How do you bind a surface that mixes oil with charge? Our target, an anti-sigma factor antagonist from Bacteroidota, presents leucine, isoleucine and phenylalanine side chains among small serines and charged groups. A binder has to cover the greasy parts while leaving the polar ones with a partner or with water. Every structure and effect we discuss is a model's prediction, plausible but untested by experiment.

Here is the target: MHLQINEVAGNKVVAIEGRLDTTTYADLEKTLTNLFDEGCHNMILDCSAMDYVSSSGLRVFLMILKKIKSVGGSLVLCGLQPAIYNVFEISGFLSIFSIRDSLDQALNK

And here is our starting minibinder, 74 residues long: SDEEEDFKILEKIFKKIQKNRPKISKQQLRLILGAFEGYPNDDVKEAIKKISDKKQRDEFLKMLEEVEEEEENQ

Here is the predicted structure of the unmutated complex.
Amino acid sequence: MHLQINEVAGNKVVAIEGRLDTTTYADLEKTLTNLFDEGCHNMILDCSAMDYVSSSGLRVFLMILKKIKSVGGSLVLCGLQPAIYNVFEISGFLSIFSIRDSLDQALNK
Amino acid sequence: SDEEEDFKILEKIFKKIQKNRPKISKQQLRLILGAFEGYPNDDVKEAIKKISDKKQRDEFLKMLEEVEEEEENQ
Repeated sequence: MHLQINEVAGNKVVAIEGRLDTTTYADLEKTLTNLFDEGCHNMILDCSAMDYVSSSGLRVFLMILKKIKSVGGSLVLCGLQPAIYNVFEISGFLSIFSIRDSLDQALNK
Repeated sequence: SDEEEDFKILEKIFKKIQKNRPKISKQQLRLILGAFEGYPNDDVKEAIKKISDKKQRDEFLKMLEEVEEEEENQ
């Protein structure tokens, strides 16, 4: 799993590449927590290159959502691949997370 | 409060899962339930108990226990 971090228009963009699973979720958790502790409370998770997510990966998304909401920040996920989007749809995660089709749409607030 | 928001999230999720249950595979259900291991266990169980269908309640509680055991063994 690879993470790329950029800042665009006041948003921290974290691009997730590869598998977010039991062997990789801790790297993402650490990265997002460090960004949050540094004061980055407006984040976009670019999931367009993320081809798998486990329960531990989903827990990281829920953790960062709670942290960001507690300080009035913003969290947007974008580019969810079809099988993962289907999980969000059937589970009701679409009503909890702000989801956009693409990074461009996530940036157009 | 945070506890009220957590419970509202859980209620929304389980209501949606109940509605969509015929479309949800066993593997997808395990994935979704495993995501809530970080939530207070009593709150997760209480949200499941609000599901009106007894068969689904029993299924969700059993699968929650299975997911917890799997993570302990990894």

The binder's first two helices supply most of the contacts, reaching the target around Ser55 to Lys66 and Val87 to Ile96. We compare each candidate with the reference, the best design so far, and substitutions carry forward only when a candidate becomes the new reference.

We begin with Y39F, which is computed to be neutral. The binder's loop residue Tyr39 only grazes target Leu62, while phenylalanine, lacking the hydroxyl, rests against Leu62 and Lys66. Meanwhile binder Phe36 loses its packing and binder Glu71 its salt bridge, so gains and losses may cancel. Tyrosine stays.

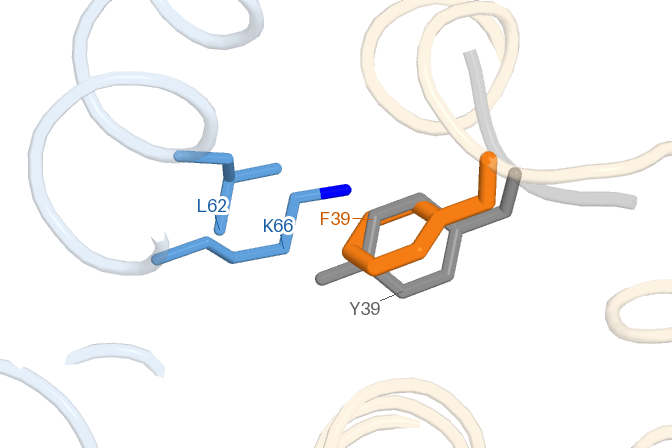
Y39F beside target Leu62 and Lys66, with the old side chain in gray, the new in orange and target residues in blue. Only one of the repeated predictions is pictured each time, with dashes for its possible hydrogen bonds; the text follows the consensus of the predictions, so the two can differ.

F36L, in helix 2, is predicted to boost binding greatly. Phe36 lies against target Leu62 and Phe93, yet the leucine makes no persistent contact here, and binder Glu37 loses its salt bridge to target Arg59. The contacts do not explain the gain, though a smaller, nonpolar side chain may let the helix settle more easily. This becomes the reference.

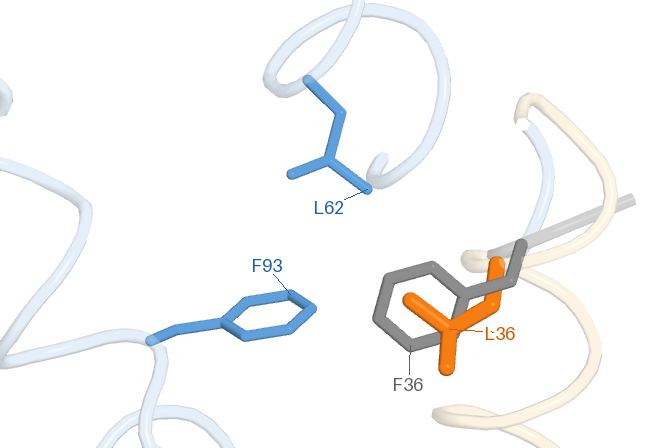
F36L with target Leu62 and Phe93.

L31N+E71P is inferior by the score. In helix 2, Leu31 nestles among target Ser54, Ser55, Leu58 and Val87, and its backbone hydrogen-bonds to Ser55; asparagine merely brushes Ser55 and Leu58. In helix 4, proline removes the salt bridge from Glu71 to target Arg59 and is also a poor helix former. Either substitution could be responsible, and we keep neither.

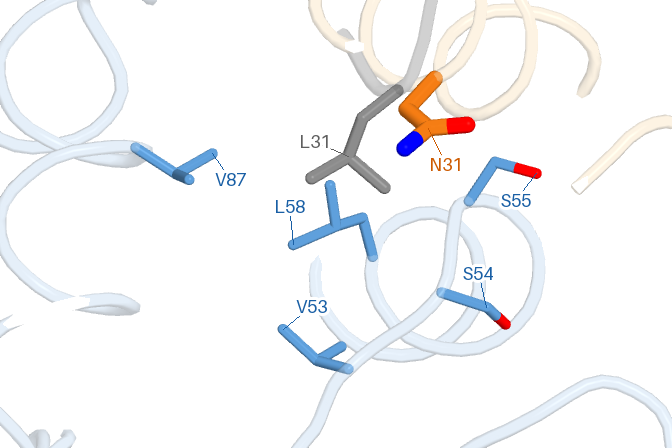
L31N with target Val53, Ser54, Ser55, Leu58 and Val87.

With K16E, predicted binding is essentially unchanged. Lysine and glutamate in this helix 1 position both lie against target Ser91 and Gly92. Since reversing the charge matters so little, the contact probably uses the hydrocarbon stem the two share. We retain lysine.

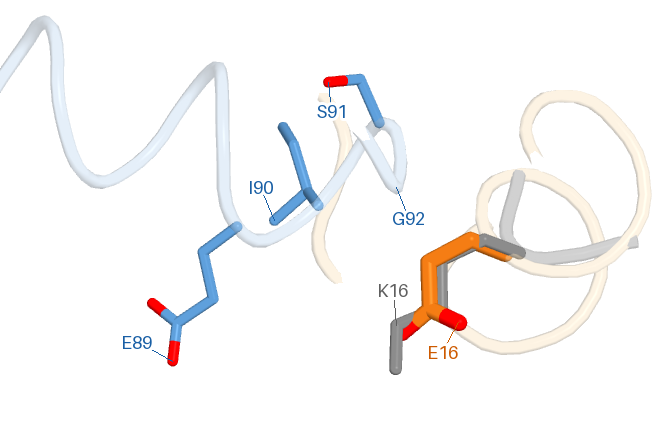
K16E with target Glu89, Ile90, Ser91 and Gly92.

Q28Y is computed to be unfavorable. Gln28, in helix 2, leans on target Ile90, and tyrosine keeps that contact while adding Val87. On contacts alone we might expect a gain, so they leave this result unexplained; perhaps the rigid ring fits awkwardly. Glutamine remains.

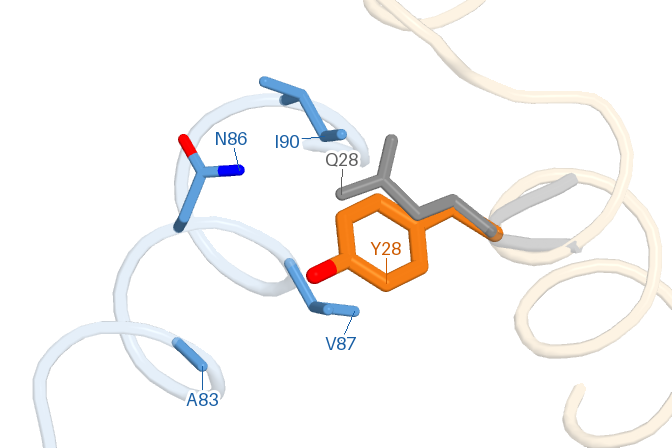
Q28Y with target Ala83, Asn86, Val87 and Ile90.

Next, G34E is predicted to diminish binding. The backbone of Gly34, in helix 2, hydrogen-bonds to target Arg59. Glutamate preserves that bond and adds packing and a hydrogen bond with target Ser55, but Ser55 loses its bond to the backbone of binder Leu31. A side chain here seems to disturb the close approach that glycine allows, and the reference stands.

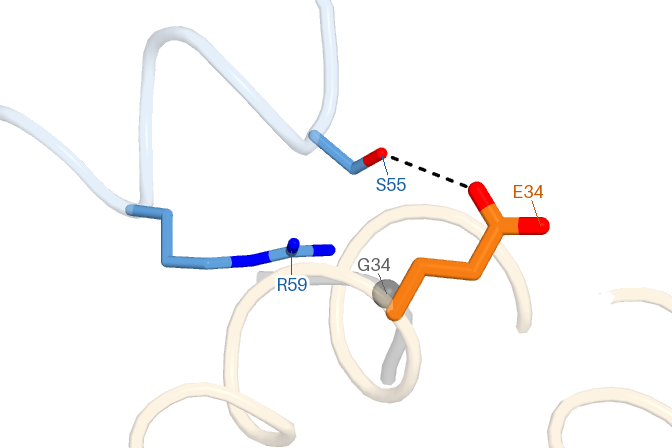
G34E with target Ser55 and Arg59.

I17M+G38A is superior by the score. In helix 1, Ile17 hardly reaches target Ile90 and Ser91, whereas the longer methionine settles on Ser91. In helix 2, Gly38 only skims target Arg59, whereas alanine's methyl group meets both Arg59 and Leu62; alanine also favors a helix more than glycine does. Elsewhere, binder Ile32 gains target Val87, Tyr39 gains Leu62, and Glu37 pairs with Arg59 again. We cannot divide the credit, and both substitutions enter the reference.

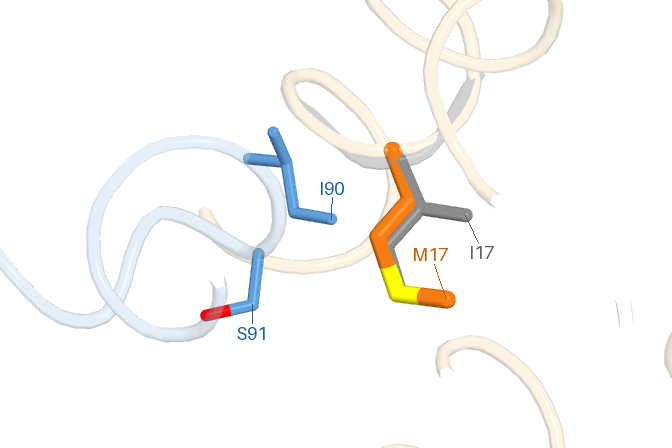
I17M with target Ile90 and Ser91.

For D6L, the computed effect is strongly unfavorable. Asp6, in helix 1, touches target Lys66 and forms a salt bridge with it. With leucine, the model cannot place the binder reliably, so we have no new contacts to read. The charge pair likely helps hold this end of the helix in position, and we keep it.

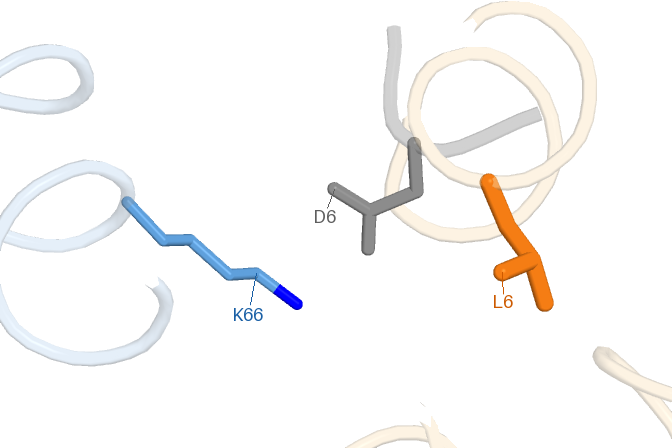
D6L near target Lys66, with the variant superimposed on the earlier design's pose.

E71Q comes out level by the score. Glu71 forms a salt bridge with target Arg59, while the uncharged glutamine makes only glancing contact with Ser55 and Arg59. The bridge from binder Glu37 disappears too. Pairing the charge of Arg59 apparently contributes little, perhaps because water serves about as well. The reference is unchanged.

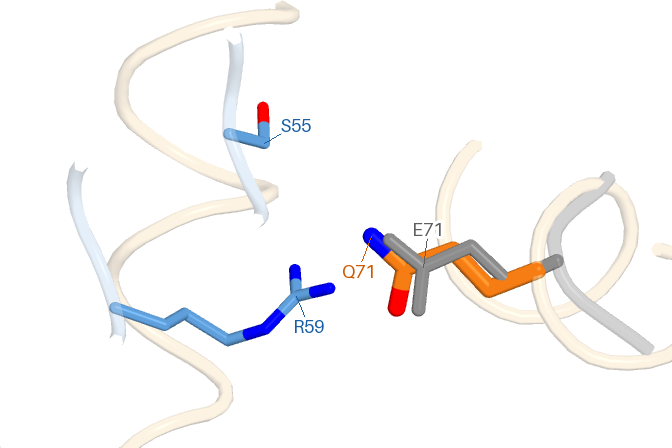
E71Q with target Ser55 and Arg59.

E37L is predicted to boost binding. This helix 2 glutamate gives up its salt bridge to target Arg59, the leucine scarcely touches that arginine, and binder Tyr39 comes away from target Leu62. Nothing in these contacts accounts for the improvement, although leucine's strong helical preference might help. We adopt this candidate as the reference.

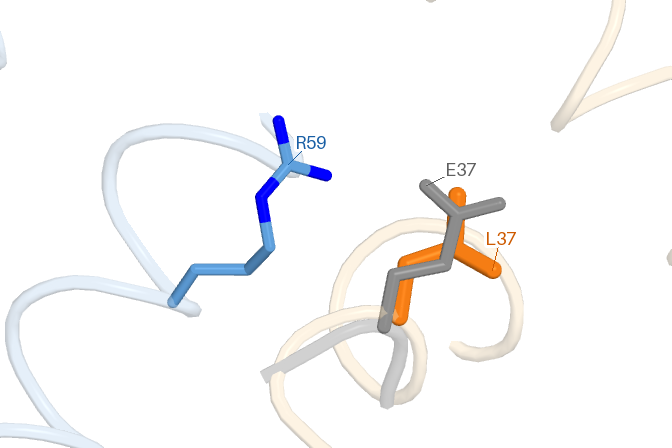
E37L with target Arg59.

L31M is computed to be unfavorable. Methionine keeps leucine's contacts with target Ser55, Leu58 and Val87, but loses Ser54 and the backbone hydrogen bond to Ser55. Its binder neighbor Ile32 also lets go of target Val87 and Ile90. Being nonpolar is evidently not enough; leucine's branched shape seems to seat this stretch of helix better, so it stays.

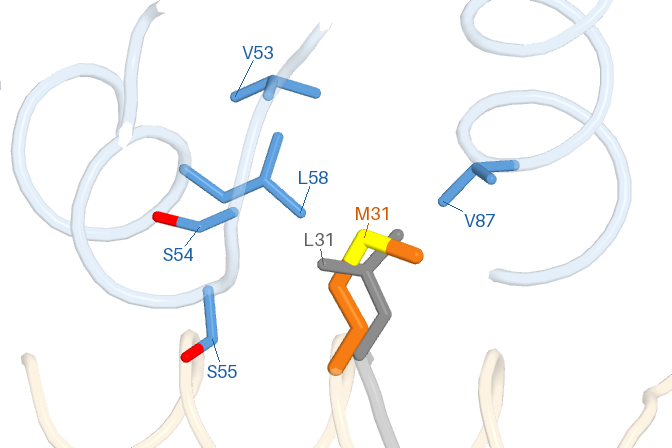
L31M with target Val53, Ser54, Ser55, Leu58 and Val87.

M17L makes no appreciable difference to predicted binding. Leucine rests on target Ser91 just as methionine does, which suggests that either nonpolar chain can supply this contact. We continue with methionine.

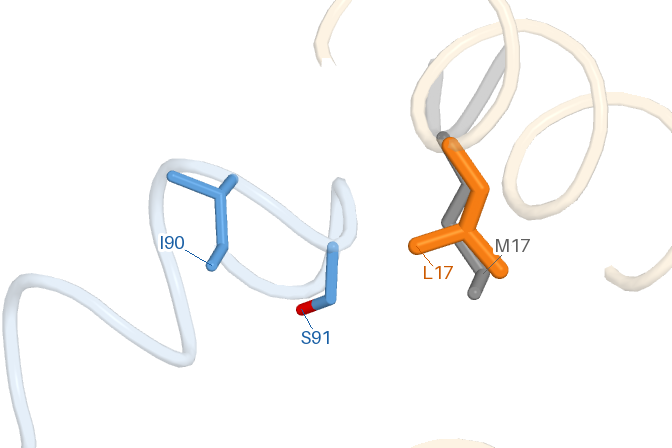
M17L with target Ile90 and Ser91.

G34E, now made on the current reference, is far inferior by the score. Glutamate again keeps the backbone bond to target Arg59 and engages Ser55, and again binder Leu31 loses its bond to that serine. This time binder Ile32 also loses target Val87 and Ile90. The new hydrogen bond appears to cost the fit of the surrounding helix, and glycine remains.

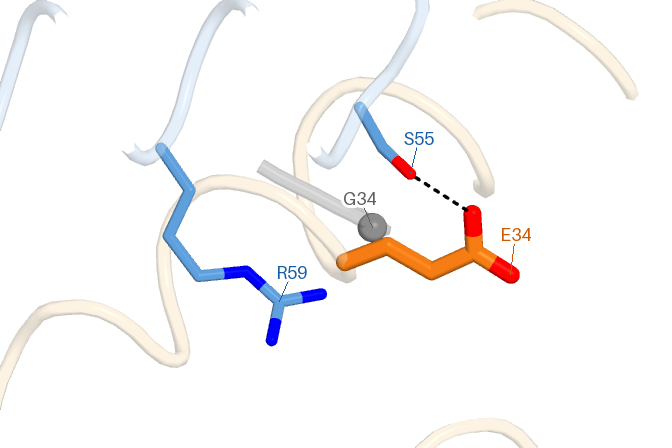
G34E on the current reference, with target Ser55 and Arg59.

The computed effect of K23R is negligible. Lys23, at the end of helix 1, has no lasting contact with the target, while arginine forms a salt bridge with target Glu89 and lies against Ile90. Ordering a long side chain and stripping away its water may cost as much as these contacts return. We leave lysine in place.

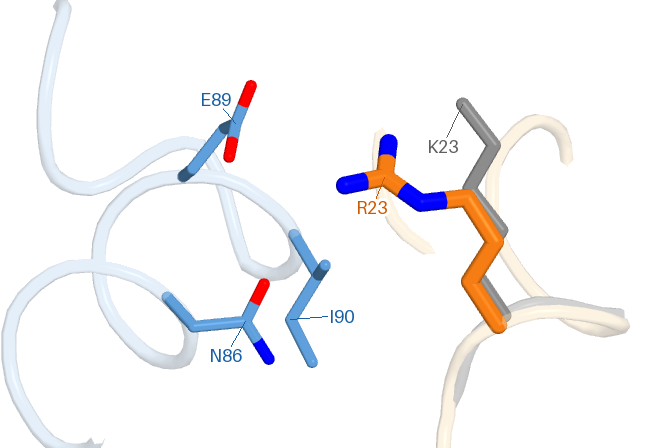
K23R with target Asn86, Glu89 and Ile90.

I32Y is predicted to diminish binding sharply. Ile32, in helix 2, fits against target Val87, Ile90 and Ser91, and tyrosine keeps only Ser91. Binder Gln28 loses target Ile90, and binder Leu31 loses its bond to Ser55. Farther along, binder Leu37 and Tyr39 gain contacts, as though the bulky ring tips the helix out of its seat. Isoleucine is retained.

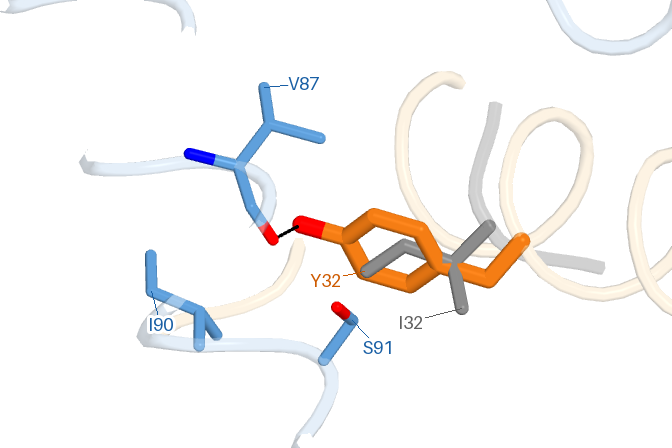
I32Y with target Val87, Ile90 and Ser91.

K23R+K26Q ties with the reference by the score. Arg23 once more reaches target Glu89 and Ile90, while position 26, in helix 2, makes no stable target contact as lysine or glutamine. Since K23R alone is neutral, K26Q probably does little. Neither is carried forward.

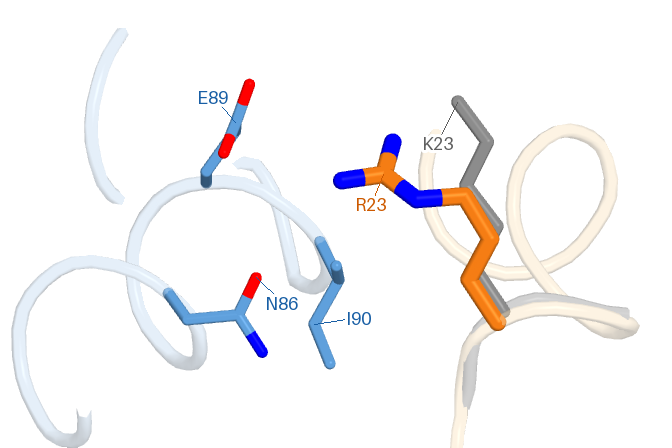
K23R from the paired substitution, with target Asn86, Glu89 and Ile90.

I9M+G34E is computed to be highly unfavorable. In helix 1, Ile9 touches target Ile96, and methionine extends that contact to Leu65 and Lys69. Glu34 repeats its pattern, engaging target Ser55 while binder Leu31 loses its hydrogen bond and Ile32 loses target Val87 and Ile90. G34E alone suffices for a large setback, so the worth of Met9 remains open. We discard the pair.

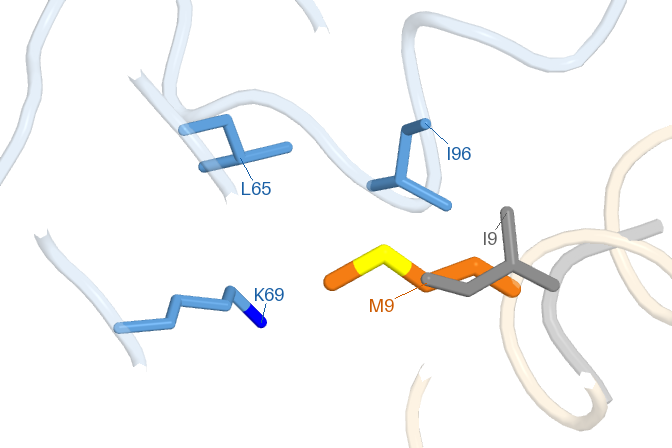
I9M with target Leu65, Lys69 and Ile96.

I13V leaves predicted binding about where it is. Ile13, in helix 1, contacts target Phe93 and Ile96; the shorter valine keeps only Phe93, and binder Met17 slips off target Ser91. A small loss of packing seems tolerable here, but it brings no advantage, and the reference holds.

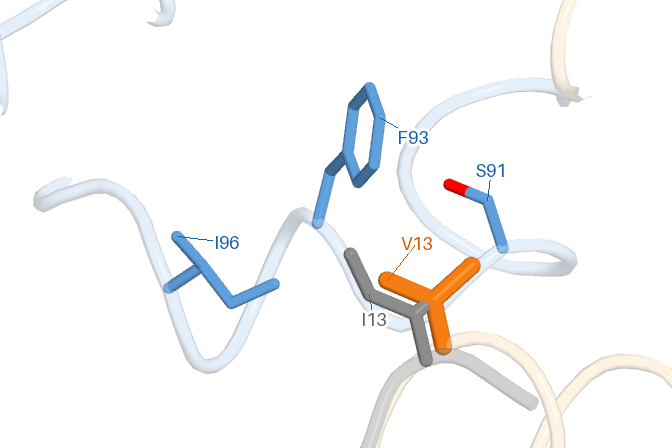
I13V with target Ser91, Phe93 and Ile96.

The best design overall carries I17M+F36L+E37L+G38A. It is far superior to the start by the score, and its interface is modelled with confidence, with binder Leu36 now resting on target Phe93.

Its sequence is: SDEEEDFKILEKIFKKMQKNRPKISKQQLRLILGALLAYPNDDVKEAIKKISDKKQRDEFLKMLEEVEEEEENQ

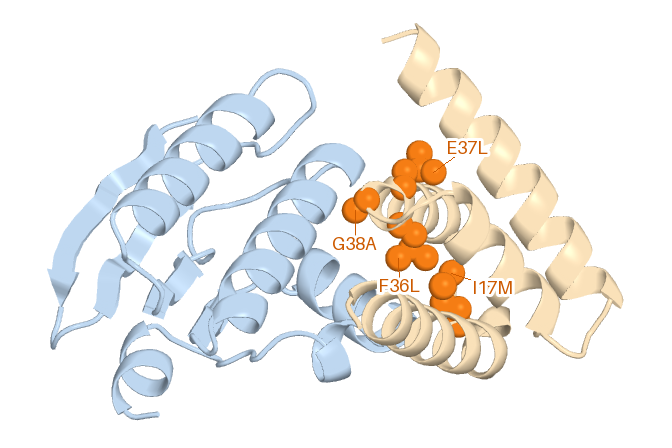
The final complex, with the target in pale blue, the binder in pale orange and side chains that differ from the start as orange spheres.

So what does this target want? The predictions favor a closely seated helix 2, with branched aliphatic side chains at its center: binder Leu31 against target Ser54, Ser55, Leu58 and Val87, and binder Ile32 against Val87, Ile90 and Ser91. They favor glycine over glutamate at binder position 34, preserving the backbone bonds to target Ser55 and Arg59, and leucines at 36 and 37. Alanine at 38, facing target Arg59 and Leu62, is supported only in company with binder Met17.

On helix 1, the predictions favor the negative charge of Asp6 opposite target Lys66. Nonpolar residues at binder positions 9, 13 and 17 cover target Ile96, Phe93 and Ser91, with some latitude at 13 and 17. Binder Asn20 hydrogen-bonds to the backbone of target Ile90, though no candidate tests it.

The modelled results argue against aromatic rings at binder positions 28, 32 and 36, and against methionine at 31. Salt bridges to target Arg59 or Glu89 show no clear predicted benefit, and neither does any added contact that unseats Leu31 and Ile32.